Client: What surface does this antibody Fv cover? Its target is the gamma subunit of the toluene-4-monooxygenase hydroxylase from Ectopseudomonas mendocina.

Target sequence: SAFPVHAAFEKDFLVQLVVVDLNDSMDQVAEKVAYHCVNRRVAPREGVMRVRKHRSTELFPRDMTIAESGLNPTEVIDVVFEE

Starting design: VH: QVQLVQSGAEVKKPGASVKVSCKGSGYKSTVFIVHWVRQAPGQRLEWIGEIDAYDRTTKYNQKFKGRVTLTVDISASTAYMELSSLRSEDTAVYYCARSPPWLRGRRVIWGQGTLVTVSS VL: DVVMTQSPLSLPVTPGEPASISCRSSQSLDDSRFNNNLNWYLQKPGQSPQLLIYGISNRASGVPDRFSGSGSGTDFTLKISRVEAEDVGVYYCMQNLQLPYTFGQGTKVEIK

A model of the two together, with the target as the first chain:
């Protein structure tokens, strides 16, 4: 099931609309966001990507699905690298 | 944790076609590029082409000029390379390799290789 | 096609000693965008190639720090600070700036 989100990728200057799937894990969400941002506006970087609700201090578990997250369609999420 | 398992060795006559499969296991990503590379006996590695599993776009080495077709079946977690009009110089080990498209040339995972022998 | 030329093609080494492999490209591999386009692979006997170094100098996950890469433009070097028995195999440089992506001839590293 298609699920649109607005994604703010770390160091990207744009928030981009990305269509994910209700059954996507947060790892899969991060990969889809990276696909649209990296090598375009953001340099590639190794590391673990994490997802959170926009400006939240809490990261979603990597294996949590969109369906499990409580996110609503079109909500803003951040994709950030774990240090 | 992720492995690519390729189909078994093939023996073909000149003029035939071969289709090599490359199945991913232990991983569910739908965002990756599958590369195909071959190595003839005693020779260097040679890049054949790639397919982006997300948008299905392909890029081919022009050396193979329409003899190669790359496809993916996401539901089966399998990529395929079909090489037609086989010649004896196509005898080689054929490898698939997978990488994230945003990390060009990084985190590359290789299959075990498939020997294709072309002889009359 | 970008031609990749390695030197030496055969490199017998004594365990514990350093080793150095040169790779030269027929065209500059400098990129004005985000990526450096020179990579090193190791193919151990009987195995598939494995990535050692990407982007000239970055070690792939799990690669020991005795491996290092350097270079720019058309001239690149892979160094092994202290060769171990498990390091034997054929080393390839590879460029992924221009299609078709191309590999060097390989450098066979073996224990003498």
């Amino acid at each position: 099931s298609a699920f649109p989100v607005h994604a703010a990728f770390e160091k990207d200057f744009l928030v981009q609309l990305v269509v994910v799937d209700l059954n996507d894990s947060m790892d899969q969400v991060a990969e889809k966001v990276a696909y649209h941002c990296v090598n375009r506006r953001v340099a590639p970087r190794e590391g673990v990507m994490r997802v959170r609700k926009h400006r939240s201090t809490e990261l979603f578990p990597r294996d949590m699905t969109i369906a499990e997250s409580g996110l609503n369609p079109t909500e803003v999420i951040d994709v950030v690298f774990e240090e | 944790q992720v492995q690519l398992v390729q189909s078994g060795a093939e023996v073909k006559k000149p003029g035939a076609s071969v289709k090599v499969s490359c199945k991913g296991s232990g991983y569910k990503s739908t965002v990756f590029i599958v590369h195909w590379v071959r190595q003839a006996p005693g020779q260097r590695l040679e890049w054949i082409g790639e397919i982006d599993a997300y948008d299905r776009t392909t890029k081919y080495n022009q050396k193979f000029k329409g003899r190669v077709t790359l496809t993916v079946d996401i539901s089966a977690s399998t990529a395929y390379m079909e090489l037609s009009s086989l010649r004896s110089e196509d005898t080689a080990v054929y490898y698939c390799a997978r990488s994230p498209p945003w990390l060009r040339g990084r985190r590359v995972i290789w299959g075990q290789g498939t020997l294709v022998t072309v002889s009359s | 096609d970008v031609v990749m030329t390695q030197s030496p093609l055969s490199l017998p080494v004594t365990p514990g000693e350093p080793a150095s492999i040169s790779c030269r490209s027929s065209q500059s591999l400098d990129d004005s965008r985000f990526n450096n386009n020179l990579n090193w692979y190791l193919q151990k006997p009987g195995q598939s190639p494995q990535l050692l170094i990407y982007g000239i100098s970055n070690r792939a996950s799990g690669v020991p720090d005795r491996f290092s890469g350097s270079g720019s433009g058309t001239d690149f070097t892979l160094k092994i600070s202290r060769v171990e028995a498990e390091d034997v195999g054929v080393y390839y440089c590879m460029q992924n700036l221009q299609l078709p992506y191309t590999f060097g001839q390989g450098t066979k590293v073996e224990i003498k």

Consultant: It covers a helix bearing E31, K32, A34 and Y35, the following loop from V38 to E46, and M49 on a strand. All structures and binding outcomes here are computed, with nothing measured. Target residues have no prefix, while H: and L: mark the binder's heavy and light chains, each numbered sequentially.

Client: What is the net effect on binding of W to M at position H:102?

Consultant: A predicted net loss. H:W102, in CDR-H3, lies against E31, A34, V38 and M49 and makes a backbone hydrogen bond to N39. The methionine variant has no reliable pose, but a flexible chain may cover this largely nonpolar patch less well than a broad ring.

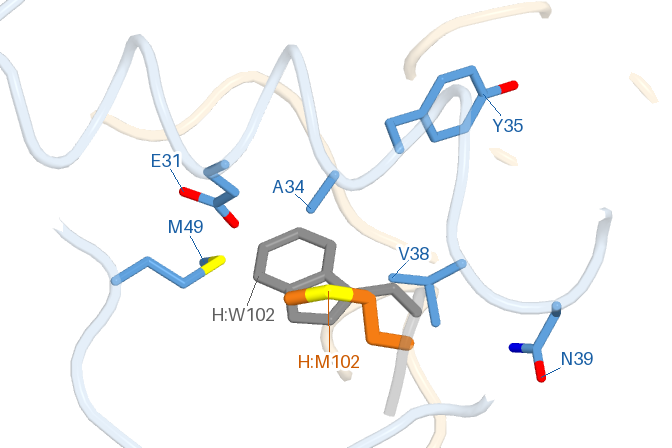
W to M at position H:102, with the old side chain gray, the new one orange, and target residues including E31, A34, V38 and M49 blue. These views use one predicted model apiece and draw its polar contacts as dashes; a bond that most other predictions lack is treated as absent in the text.

Client: How does R to Q at position H:106 fare against the baseline?

Consultant: About equally in the predictions, so arginine stays. This CDR-H3 residue loses its contact with P44, and packing elsewhere on K32 drops away. Meanwhile H:W102 reaches Y35, H:L103 reaches R45, and H:R104 hydrogen-bonds to N39. The gains and losses may cancel.

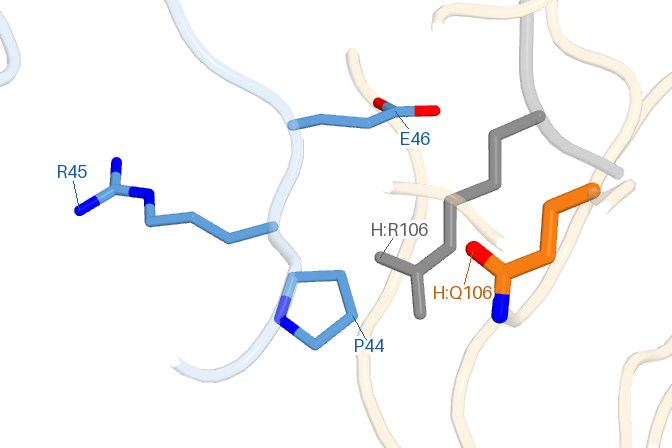
R to Q at position H:106, with target residues P44, R45 and E46.

Client: True or false: Y to R at position H:54 would favor binding.

Consultant: False; it is predicted to disfavor binding. H:Y54, in CDR-H2, rests against K32 and Y35. Arginine cannot be placed with confidence, though losing the ring and bringing a positive charge near K32 could both hurt.

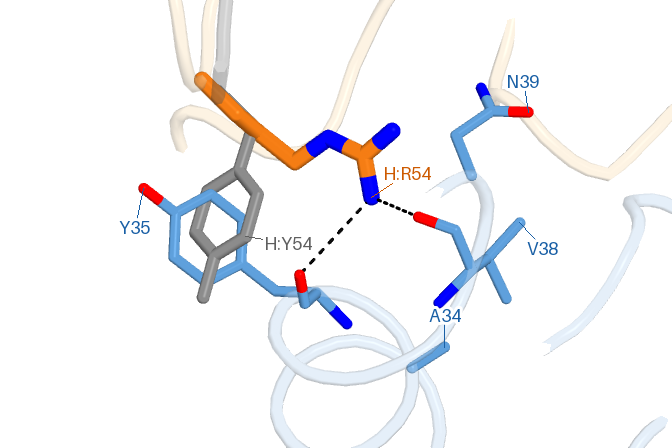
Y to R at position H:54, with the old binder overlaid on the new pose and target residues A34, Y35, V38 and N39.

Client: Would W to V at position H:102 compromise the binder's hold?

Consultant: Yes, the modelled hold weakens. The pose is uncertain, but a short, branched valine probably cannot span the surface from E31 to M49 as tryptophan does.

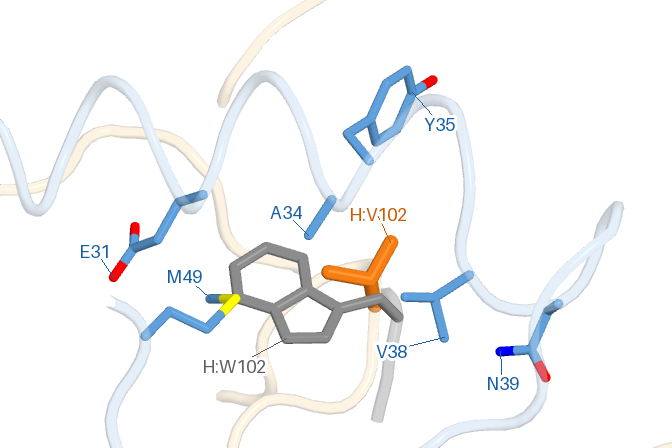
W to V at position H:102, with target residues including E31, V38 and M49.

Client: Does W to F at position H:102 improve binding, or is it a liability?

Consultant: Neither; it is predicted to be about neutral, and the baseline keeps tryptophan. There is no dependable pose to show which contacts survive. Still, comparison with methionine and valine suggests that an aromatic ring suits this patch.

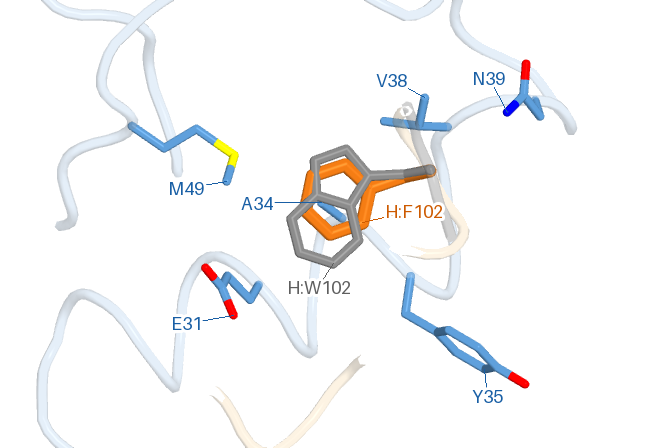
W to F at position H:102, with target residues including A34, V38 and M49.

Client: Take D to H at position H:52, P to T at position H:101 and R to V at position H:106 together. Stronger or weaker?

Consultant: Weaker, by prediction. In the baseline, H:D52 of CDR-H2 hydrogen-bonds to Y35, both it and H:P101 of CDR-H3 press against that tyrosine, and H:R106 touches P44. Disturbing the surroundings of Y35 is a plausible cost, but with combined mutations and no trustworthy pose, none can be singled out.

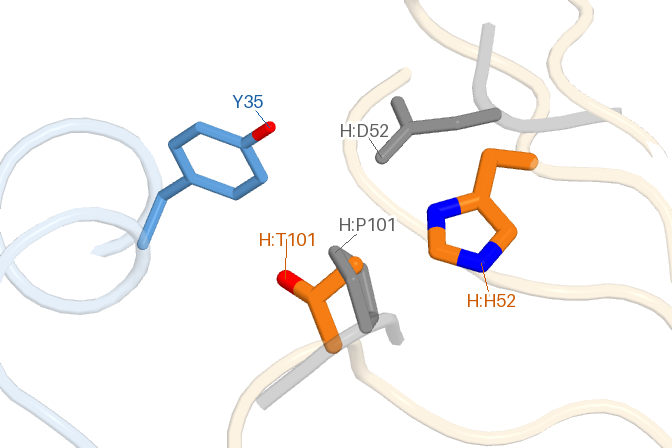
P to T at position H:101 and D to H at position H:52, with target residue Y35.

Client: What is the net effect of Y to L at position H:54?

Consultant: A net loss in computed binding. Leucine's placement is unresolved. It adds no charge yet loses as arginine does, which suggests that tyrosine's flat ring or hydroxyl matters beside K32 and Y35.

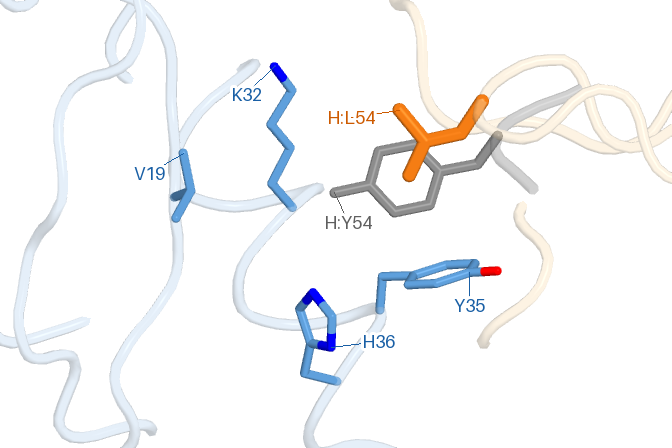
Y to L at position H:54, with target residues V19, K32, Y35 and H36.

Client: How does W to Y at position H:102 fare?

Consultant: It fares better in the predictions and becomes the baseline. Tyrosine keeps the packing against E31, A34, V38 and M49, and trades the backbone hydrogen bond to N39 for a hydrogen bond to E31. Since phenylalanine only matches tryptophan, the hydroxyl probably supplies the advantage. Elsewhere, H:Y54 gains a hydrogen bond to H36 and H:R106 gains one to the P44 backbone, while H:R107 stops packing against E46.

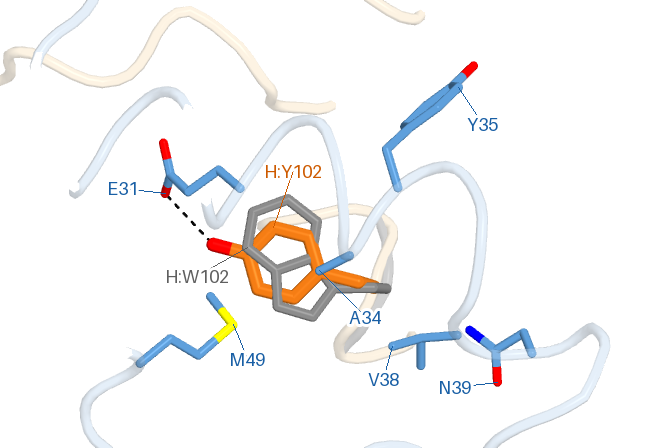
W to Y at position H:102, with target residues including E31, A34, V38 and N39.

Client: True or false: Y to T at position H:54 would favor binding.

Consultant: False; predicted binding is far worse. In this baseline, tyrosine contacts K32, Y35 and H36. The threonine variant yields no reliable pose, but a hydroxyl on a short side chain seems a poor substitute for the ring's reach and surface.

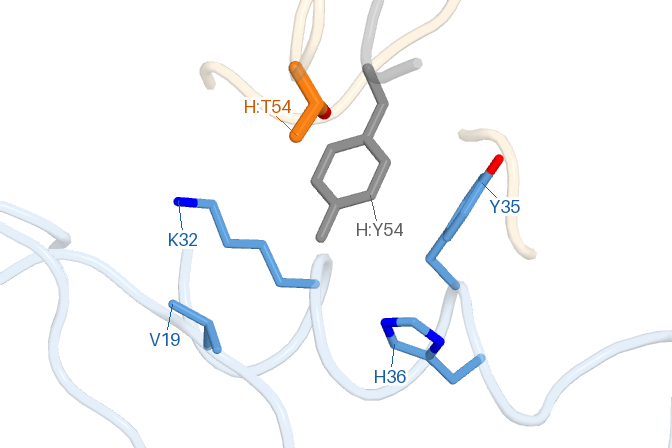
Y to T at position H:54, with target residues V19, K32, Y35 and H36.

Client: Would combining R to G at position H:56, S to E at position H:99 and N to G at position L:35 compromise the hold?

Consultant: Unlikely; the hold is predicted to tighten greatly, and all three are carried forward. These positions, in CDR-H2, CDR-H3 and CDR-L1 respectively, make no consistent target contact before or after. The hydrogen bonds from H:Y54 to H36 and from H:R106 to P44 even disappear, so contacts do not explain the gain. Loop shape or charge might, but no single mutation can take the credit.

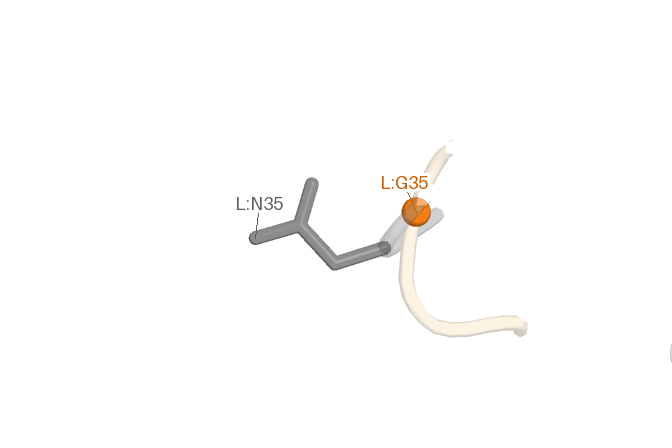
N to G at position L:35, with no target residue close enough to be drawn.

Client: Do Y to L at position H:102, L to H at position H:103 and F to W at position L:34 together improve binding, or are they a liability?

Consultant: They are a large predicted liability. Leucine at H:102 keeps A34 and V38 but loses E31 and M49. Its neighbor H:103 goes from resting on E46 to merely grazing P44, R45 and E46. In CDR-L1, L:34 keeps N39 but loses A43 and P44. H:R106 also leaves P44, although H:Y54 regains its bond to H36. Thinner coverage of both helix and loop probably accounts for the drop.

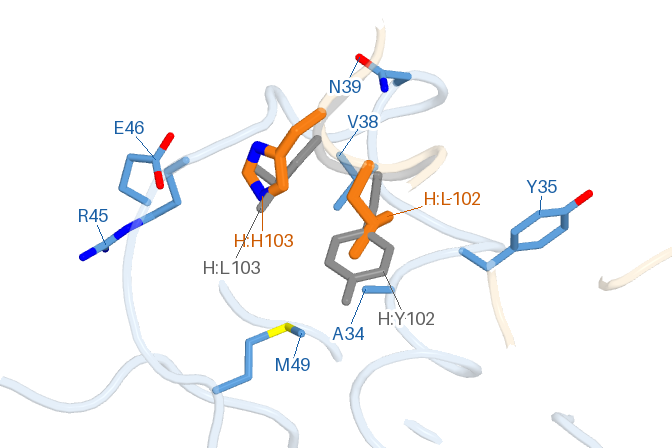
Y to L at position H:102 and L to H at position H:103, with target residues including A34, V38, R45 and E46.

Client: Stronger or weaker with Y to L at position H:102, F to V at position L:34 and Y to N at position L:54?

Consultant: Far weaker, as modelled. Leucine again reaches only A34 and V38. Valine gives up the contacts of L:F34 with N39, A43 and P44, and asparagine loses the hydrogen bond from framework residue L:Y54 to E46. H:R106 trades P44 for a salt bridge with E46, H:L103 meets P44 and H:Y54 bonds to H36, apparently without making up the difference. Each mutation's share remains unknown.

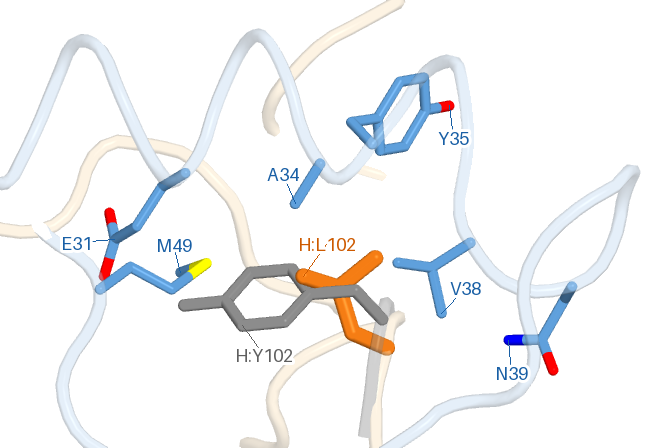
Y to L at position H:102, with target residues including E31, A34, V38 and M49.

Client: What is the net effect of D to E at position H:55?

Consultant: A slight predicted gain, and it joins the baseline. This CDR-H2 residue keeps its hydrogen bond to Y35 and now also leans against it. Glutamate's extra methylene probably adds contact while preserving the carboxylate.

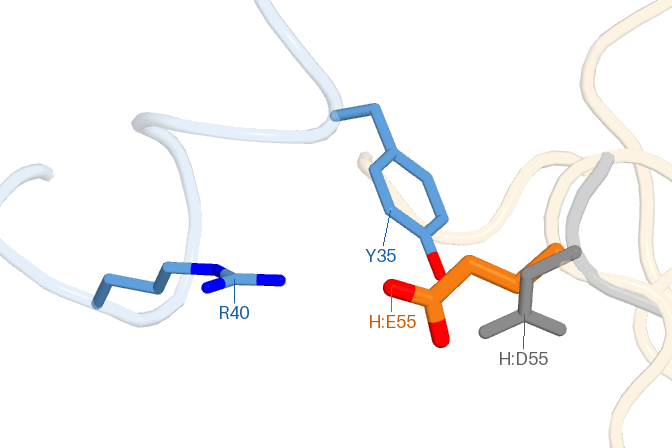
D to E at position H:55, with target residues Y35 and R40.

Client: How does Y to K at position H:102 fare?

Consultant: Far worse in the predictions. Lysine forms a salt bridge with E31 and touches V38 and M49, but loses the packing against E31 and A34. The backbone hydrogen bond between H:K28 and Q28 also goes, as does contact between L:F34 and V42. Pairing charges apparently cannot replace the ring.

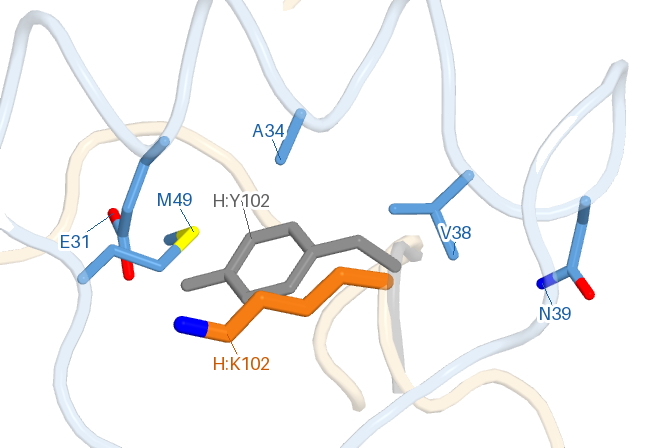
Y to K at position H:102, with target residues including E31, A34, V38 and M49.

Client: Which design comes out best overall?

Consultant: The one carrying H:E55, H:G56, H:E99, H:Y102 and L:G35. Its predicted binding is far better than the starting design's, with moderate confidence in the modelled interface.

Final design: VH: QVQLVQSGAEVKKPGASVKVSCKGSGYKSTVFIVHWVRQAPGQRLEWIGEIDAYEGTTKYNQKFKGRVTLTVDISASTAYMELSSLRSEDTAVYYCAREPPYLRGRRVIWGQGTLVTVSS VL: DVVMTQSPLSLPVTPGEPASISCRSSQSLDDSRFGNNLNWYLQKPGQSPQLLIYGISNRASGVPDRFSGSGSGTDFTLKISRVEAEDVGVYYCMQNLQLPYTFGQGTKVEIK

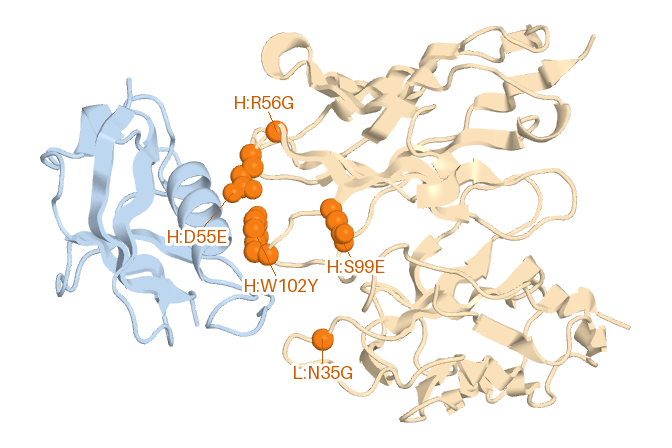
The whole final complex, with the target pale blue, the binder pale orange and side chains that differ from the start as orange spheres.

Client: So what does this target want from a binder?

Consultant: The predictions favor an aromatic ring at H:102 over A34, V38 and M49, ideally tyrosine, which also hydrogen-bonds to E31. They favor tyrosine at H:54 against K32 and Y35, and slightly prefer glutamate to aspartate at H:55. H:V31, H:D52 and H:P101 complete the packing around Y35, while L:F34 and H:L103 cover the target loop with nonpolar side chains, though none of these is tested alone. H:G56, H:E99 and L:G35 are favored as a set, despite making no lasting contact.

The changes to avoid are those that remove the rings at H:102 and H:54. Every nonaromatic replacement tried there lowers predicted binding, even one that adds a salt bridge.